Target, exodeoxyribonuclease 7 small subunit (bacterial): MAVEKFETALKKLEEVVKKLEGGELPLEDSLKAFEEGVKQAAFCSKKLNEAEKRVELLLKQKDGSFAREEFRLDDE
Parent sequence at the outset, a 70-residue minibinder: SVARQMAVQARSMLSQPKRMRRREARKLEALGEDDEEEKEAIEALIDAIDEAISVLEKFIALLEEALESS

The target is the small subunit of a bacterial nuclease that degrades single-stranded DNA. Every structure and every binding outcome described here is a computational prediction; none has been measured in the laboratory.

The site lies on helices of the target and is mostly greasy. Phe6, Leu10, Leu13, Val16, Val17, Leu20, Phe34, Val38, Ala41, Leu48, Val55 and Leu59 supply nonpolar surface. Charged target residues sit among them: Glu14, Glu21, Glu52 and Glu56 are acidic, while Lys62 is basic.

The binder is built from two helices joined by a loop. On helix 1, Met6, Met13 and Met20 lie against the target, and Arg23 and Lys27 form salt bridges with its acidic residues. The loop places Leu31 on Leu59 and brings Asp34 and Asp35 to Lys62. Helix 2 contributes a long nonpolar face that includes Ile42, Leu45, Ala48, Ile49, Ala52, Val55, Leu56, Phe59 and Leu62. Each step below is compared with the parent sequence, meaning the best design so far.

## Step 1: Asp34 to Glu and Ile49 to Thr

Asp34 sits in the binder's loop, where its backbone hydrogen-bonds to target Lys62. Ile49, on helix 2, rests against target Leu48. The two mutations are made together.

Consider Asp34 to Glu with Ile49 to Thr: the pair is predicted to leave binding to the target about the same. The parent sequence is retained.

Glu34 loses nearly all contact with Lys62, whereas Thr49 still reaches Leu48. Elsewhere, binder Glu38 gains a salt bridge with Lys62, which may compensate for the contact lost in the loop, since it keeps a negative charge beside that lysine.

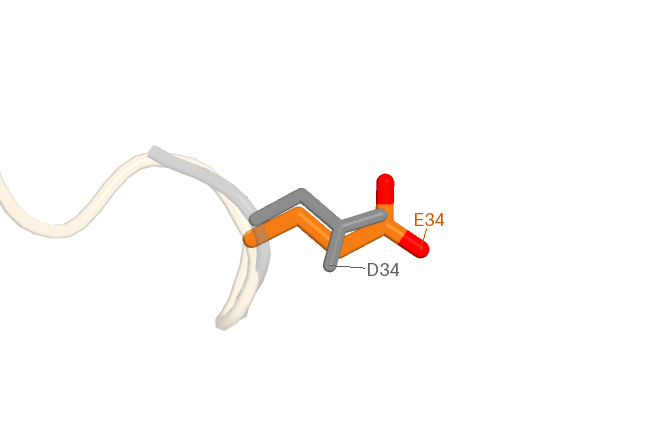
Close-up of Asp34 to Glu, with the old side chain in gray and the new one in orange; no target residue, which would be blue, is close enough to be drawn. Throughout, dashed lines are the polar contacts of just the one model drawn; a bond that most other predictions lack is treated as absent in the text.

## Step 2: Arg23 to Tyr and Glu38 to Leu

Arg23, on helix 1, forms a salt bridge with target Glu52. Glu38, at the start of helix 2, lies against target Leu58, Leu59 and Lys62. Both are replaced by uncharged residues.

In the Arg23 to Tyr, Glu38 to Leu variant, recognition of the target is predicted to be poorer. The parent sequence is retained.

Tyr23 hardly meets Glu52, while Leu38 keeps all three of the contacts made by Glu38. Binder Leu31 also loses target Leu59. A likely contributor is the missing positive charge opposite Glu52, because tyrosine cannot form a salt bridge, but the two mutations are not separated here.

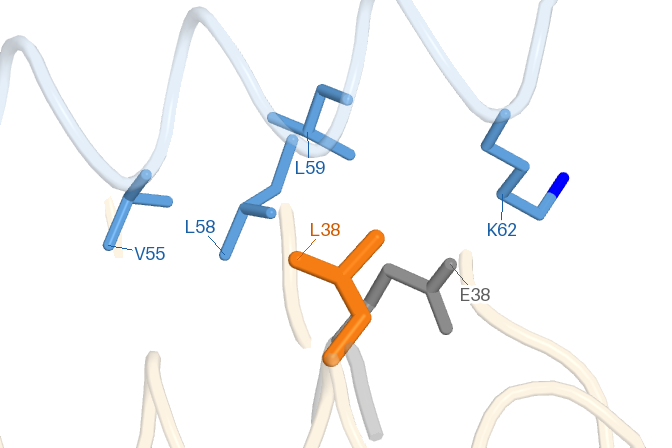
Close-up of Glu38 to Leu, with target residues Val55, Leu58, Leu59 and Lys62.

## Step 3: Leu45 to Gln

Leu45 lies on the target-facing side of helix 2, against target Ala51 and the side chain of Glu52. The mutation exchanges a nonpolar side chain for a polar one of broadly similar length.

With Leu45 to Gln in this binder, predicted binding to the target goes down by a large margin. The parent sequence is retained.

Gln45 stays against Ala51 and its side chain hydrogen-bonds to the backbone of target Leu48, but the contact with Glu52 disappears. The new hydrogen bond evidently does not compensate in the model. The probable reason is polarity: an amide placed against nonpolar surface gives up contact with water that leucine never needed.

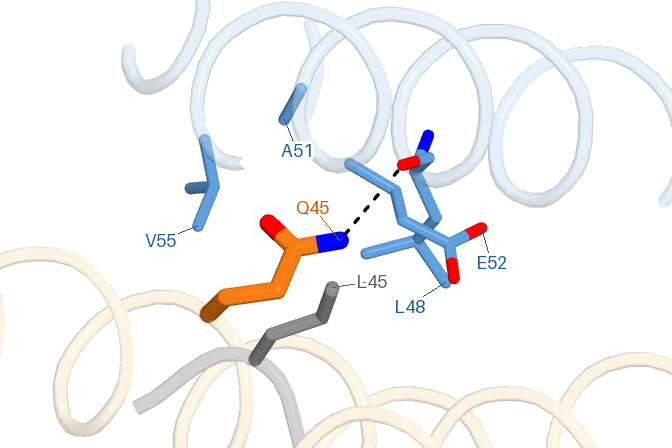
Close-up of Leu45 to Gln, with target residues Leu48, Ala51, Glu52 and Val55.

## Step 4: Met20 to His and Phe59 to Tyr

Met20, on helix 1, covers target Leu48, Asn49 and Glu52. Phe59, on helix 2, has one of the broadest contacts in the interface, touching target Leu13, Val16, Leu20, Phe34, Gly37 and Val38. Both mutations add polarity.

Consider Met20 to His with Phe59 to Tyr: together they are predicted to hurt binding to the target severely. The parent sequence is retained.

His20 hydrogen-bonds to Glu52 but loses Asn49. Tyr59 hydrogen-bonds through its side chain to the backbone of Phe34 and reaches Val17, yet loses Leu13 and Val38. Binder Met6, Gln9 and Met13 each drop a contact as well. Added polarity in a greasy region is a plausible cause, though neither mutation can be blamed individually.

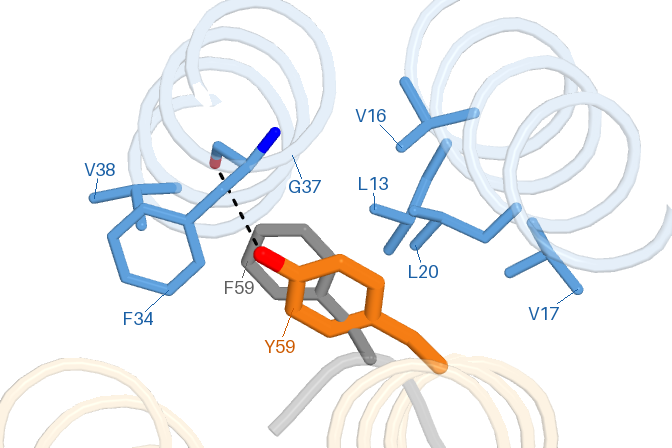
Close-up of Phe59 to Tyr, with target residues Leu13, Val16, Val17, Leu20, Phe34, Gly37 and Val38.

## Step 5: Leu45 to Val and Phe59 to Val

The same two regions of helix 2 are examined again, now with a smaller nonpolar residue at each. Leu45 touches target Ala51 and Glu52; Phe59 spans the pocket from Leu13 to Val38.

In the Leu45 to Val, Phe59 to Val variant, recognition of the target is predicted to be far poorer. The parent sequence is retained.

Val45 keeps only Ala51, and Val59 keeps only Phe34. A few contacts appear elsewhere, including a salt bridge between binder Glu38 and target Lys62, without rescuing the design. Both replacements remain nonpolar, so lost size is the likely problem; how the loss divides between the two positions is unknown.

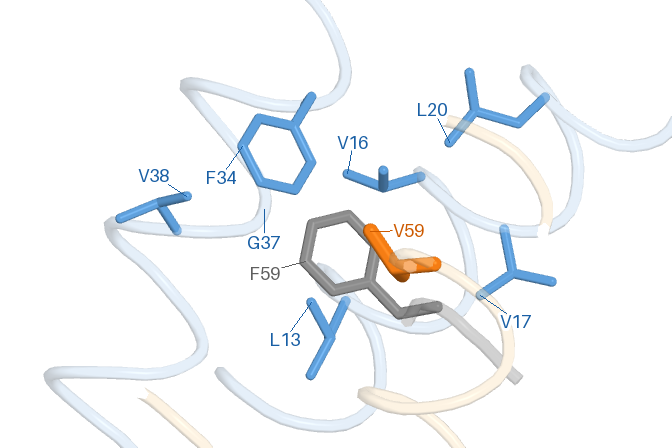
Close-up of Phe59 to Val, with target residues Leu13, Val16, Val17, Leu20, Phe34, Gly37 and Val38.

## Step 6: Ala48 to Pro

Ala48 is a small residue within helix 2 that touches target Phe6. Proline is somewhat larger, and it is also a poor fit for the interior of a helix.

With Ala48 to Pro in this binder, predicted binding to the target goes down. The parent sequence is retained.

Pro48 touches both Phe6 and Leu48, so the local contact actually grows. The losses lie further away: binder Leu31 leaves Leu59, Asp35 loses its salt bridge with Lys62, and Glu38 leaves Leu58. Proline lacks the backbone N–H that helices use for hydrogen bonding, so a disturbed helix 2 is the likely explanation.

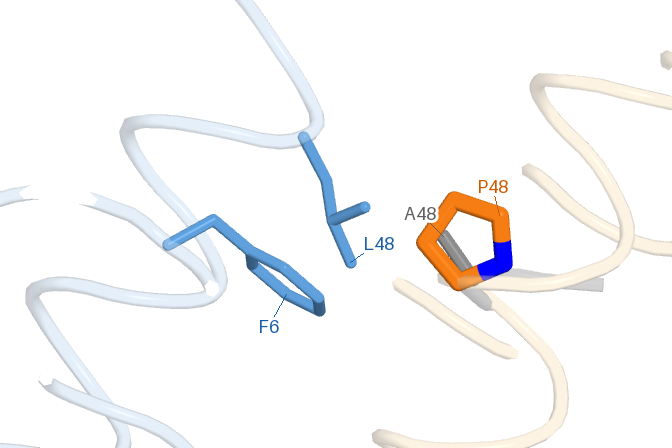
Close-up of Ala48 to Pro, with target residues Phe6 and Leu48.

## Step 7: Met6 to Asn and Glu38 to Gln

Met6, near the start of helix 1, lies against target Phe34, Glu35 and Val38. Glu38 again contacts Leu58, Leu59 and Lys62. One mutation replaces a nonpolar side chain with a polar one; the other removes a negative charge while nearly preserving shape.

Consider Met6 to Asn with Glu38 to Gln: the pair is predicted to help binding to the target. Both mutations are carried forward, and the parent sequence now contains Asn6 and Gln38.

Asn6 has no lasting contact with the target, whereas Gln38 keeps all three of its neighbors. Binder Lys58 and Phe59 each gain target Val17, and Gln9 loses Val38. These modest changes do not clearly explain the improvement, and the contribution of each mutation remains unresolved.

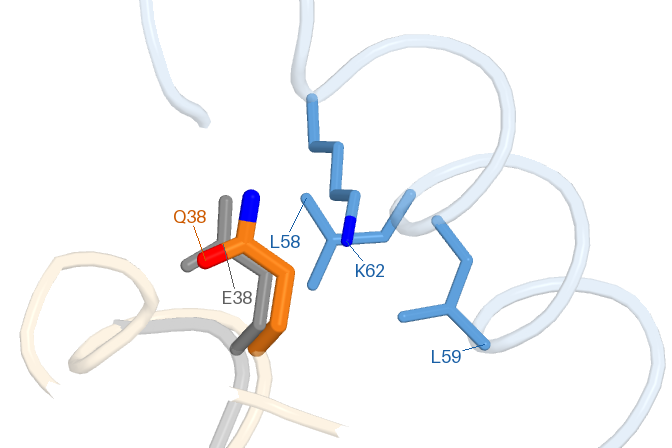
Close-up of Glu38 to Gln, with target residues Leu58, Leu59 and Lys62.

## Step 8: Phe59 to His and Leu62 to Met

In the updated parent sequence, Phe59 touches target Leu13, Val16, Val17, Phe34, Gly37 and Val38. Leu62, one turn further along helix 2, touches Val17, Glu21 and Phe34.

In the Phe59 to His, Leu62 to Met variant, recognition of the target is predicted to be far poorer. The parent sequence is retained.

His59 keeps most of the pocket and hydrogen-bonds through its side chain to the backbone of Phe34, but it loses Val38. Met62 gives up Val17 and Phe34 and picks up Leu20. Histidine is aromatic but smaller and more polar than phenylalanine, which may suit this nonpolar pocket less well; the share due to Met62 is unknown.

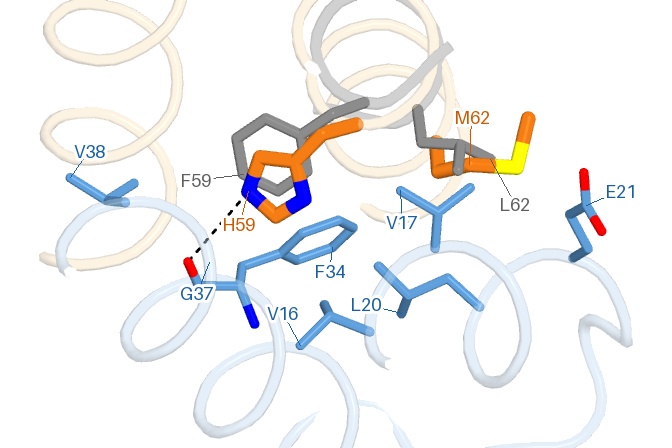
Close-up of Phe59 to His and Leu62 to Met, with target residues Val16, Val17, Leu20, Glu21, Phe34, Gly37 and Val38.

## Step 9: Met20 to Leu and Leu31 to Ile

Met20 covers target Leu48, Asn49 and Glu52 from helix 1, and Leu31 reaches Leu59 from the loop. Both replacements stay nonpolar and change mainly the shape of the side chain.

With Met20 to Leu and Leu31 to Ile in this binder, predicted binding to the target goes down by a large margin. The parent sequence is retained.

Leu20 loses Asn49, and Ile31 scarcely meets Leu59. Binder Lys27 also leaves Leu59, and Asp35 loses its salt bridge with Lys62. The weakened contact around Leu59 and Lys62 fits the direction of the result, but it does not obviously account for its size.

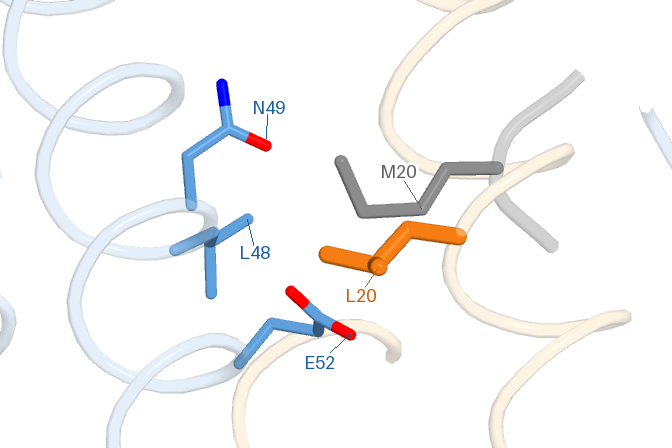
Close-up of Met20 to Leu, with target residues Leu48, Asn49 and Glu52.

## Step 10: Val2 to Arg

Val2 lies at the beginning of helix 1 and has no steady contact with the target. Arginine adds length and a positive charge.

Consider Val2 to Arg: it is predicted to leave binding to the target about the same. The parent sequence is retained.

Arg2 does find a partner, forming a salt bridge with target Glu35. Binder Glu51 meanwhile comes near target Glu7, an unfavorable pairing of like charges. A salt bridge at the edge of an interface often adds little, since both charges are already comfortable in water, and that may be the case here.

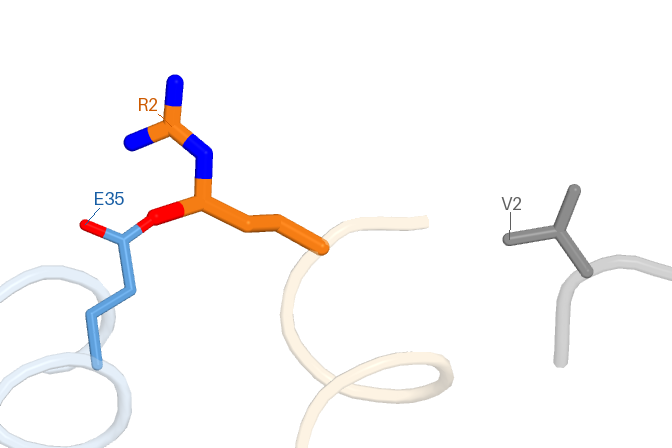
Close-up of Val2 to Arg, with the old binder laid onto the new pose and target residue Glu35 shown.

## Step 11: Ala52 to Phe

Ala52 occupies the middle of the target-facing side of helix 2, where its small side chain touches only target Phe6. The mutation introduces a large aromatic ring.

In the Ala52 to Phe variant, recognition of the target is predicted to be better. The mutation is carried forward, and the parent sequence now contains Asn6, Gln38 and Phe52.

Phe52 contacts Phe6, Leu13, Ala41, Cys44, Ser45 and Leu48. It partly displaces a neighbor, as binder Leu56 loses Leu13 and Ala41. The likely reason for the gain is size: a large nonpolar ring covers far more of this greasy surface than a methyl group can.

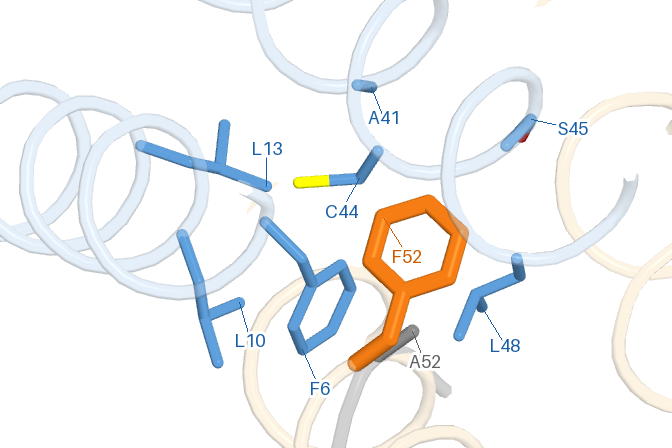
Close-up of Ala52 to Phe, with target residues Phe6, Leu10, Leu13, Ala41, Cys44, Ser45 and Leu48.

## Step 12: Ile42 to Val and Leu63 to Gly

Ile42, early in helix 2, touches target Val55. Leu63, near its end, touches target Phe34. Both side chains are cut back, the second one completely.

With Ile42 to Val and Leu63 to Gly in this binder, predicted binding to the target stays about the same. The parent sequence is retained.

Val42 and Gly63 have only marginal contact with the target, and binder Ala66 loses Phe34, while Asn6 gains it. The contacts alone would suggest some penalty, so the neutral result is not fully explained. Perhaps neither side chain contributes much, but opposing effects could also cancel.

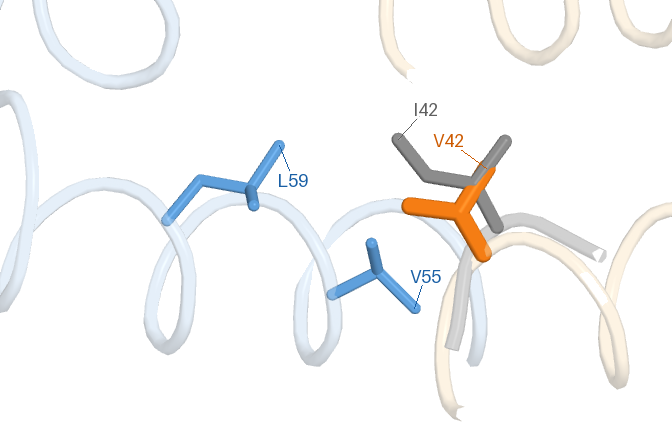
Close-up of Ile42 to Val, with target residues Val55 and Leu59.

## Step 13: Val2 to Arg and Lys58 to Arg

Val2 still has no steady contact. Lys58, on helix 2, only grazes target Val17, with acidic Glu14 and Glu21 in the vicinity.

Consider Val2 to Arg with Lys58 to Arg: the pair is predicted not to change binding to the target appreciably. The parent sequence is retained.

Arg58 forms salt bridges with Glu14 and Glu21 and settles against Val17, whereas Arg2 finds no lasting partner this time. As in step 10, new charge pairs bring no visible gain, perhaps because water already satisfies these groups well.

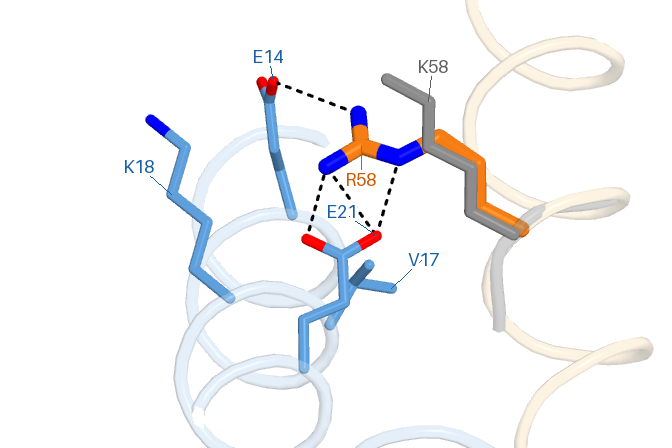
Close-up of Lys58 to Arg, with target residues Glu14, Val17, Lys18 and Glu21.

## Step 14: Met20 to Ala and Ala66 to Met

Met20 covers target Leu48, Asn49 and Glu52, and Ala66, near the end of helix 2, touches Phe34. The mutations shorten one side chain and lengthen the other.

In the Met20 to Ala, Ala66 to Met variant, recognition of the target is predicted to be about as good as before. The parent sequence is retained.

Ala20 has little left beyond a glancing contact with Glu52. Nearby, Gln16 loses its hydrogen bond to Asn49 and Lys27 its salt bridge with Glu52. Met66 reaches both Leu31 and Phe34 of the target. Its added nonpolar contact may offset the losses on helix 1, though the pair cannot show this directly.

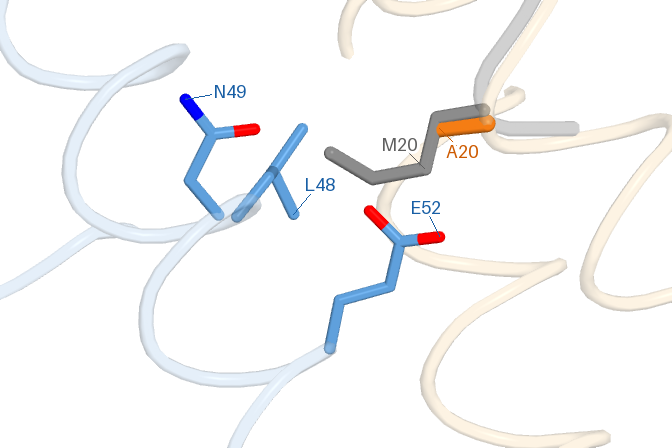
Close-up of Met20 to Ala, with target residues Leu48, Asn49 and Glu52.

## Step 15: Phe52 to Val and Phe59 to Tyr

Phe52 touches target Phe6, Leu13, Ala41, Cys44, Ser45 and Leu48. Phe59 covers Leu13, Val16, Val17, Leu20, Phe34, Gly37 and Val38. One mutation removes a ring, and the other adds a hydroxyl group to one.

With Phe52 to Val and Phe59 to Tyr in this binder, predicted binding to the target goes down. The parent sequence is retained.

Val52 keeps only Phe6, Cys44 and Leu48. Tyr59 hydrogen-bonds through its side chain to the backbone of Phe34 but loses Leu13 and Val17. Reduced nonpolar coverage is the likely cause, with the contribution of each position left open.

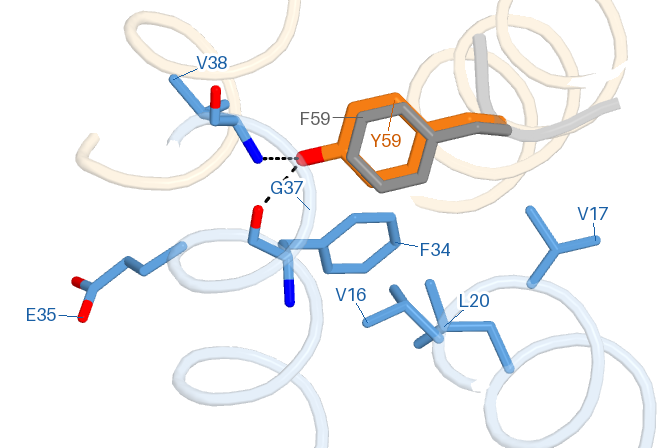
Close-up of Phe59 to Tyr, with target residues Val16, Val17, Leu20, Phe34, Glu35, Gly37 and Val38.

## Step 16: Val2 to Arg

This mutation is tested alone once more, now with Phe52 in the parent sequence. Val2 has no steady contact to lose.

Consider Val2 to Arg in this setting: binding to the target is again predicted to stay about the same. The parent sequence is retained.

Arg2 makes no lasting contact, and the only other change is that Phe52 loses Leu13. A side chain that stays mostly in water would be expected to matter little.

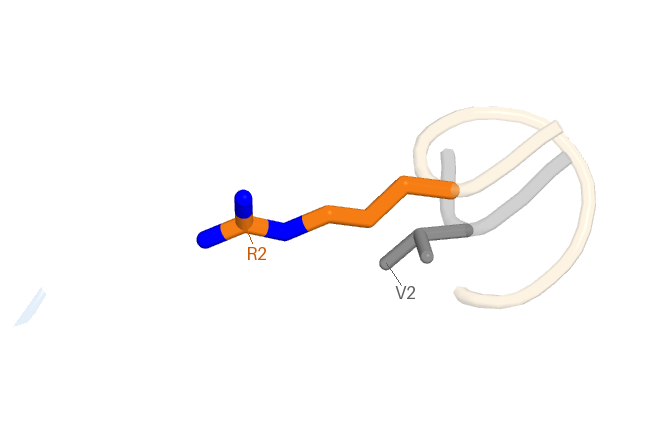
Close-up of Val2 to Arg, with no target residue close enough to be drawn.

## The final design and what the target favors

The best design overall is the one reached at step 11. It carries Met6 to Asn, Glu38 to Gln and Ala52 to Phe, and it is predicted to bind better than the starting sequence.

Final design: SVARQNAVQARSMLSQPKRMRRREARKLEALGEDDEEQKEAIEALIDAIDEFISVLEKFIALLEEALESS

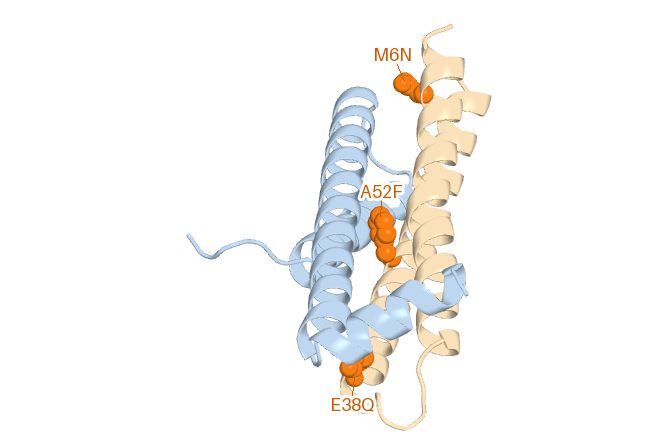
The whole final complex, with the target in pale blue, the binder in pale orange, and the side chains that differ from the start as orange spheres.

The predictions favor a broad nonpolar face on helix 2. Position 45 calls for leucine: glutamine alone is strongly unfavorable, and valine also appears in a much weaker pair. Position 52 rewards a large aromatic residue, the clearest single gain. Position 59 appears to need phenylalanine, since tyrosine, histidine and valine all occur in weaker variants, though always beside another mutation. At position 48, alanine is preferable to a helix-disrupting proline.

On helix 1, Arg23 and Lys27 suit the acidic patch at Glu52 and Glu56, and losing the charge at position 23 coincides with poorer predicted binding. Met20 is less certain: histidine and leucine accompany large losses, but alanine is tolerated alongside Met66. Asn6 and Gln38 are favorable as a pair, with their separate effects unknown.

Extra charge at the edge earns little, as arginine at position 2 shows repeatedly. What to avoid, on these predictions, is polar or undersized side chains against the greasy center, even when they gain a hydrogen bond there.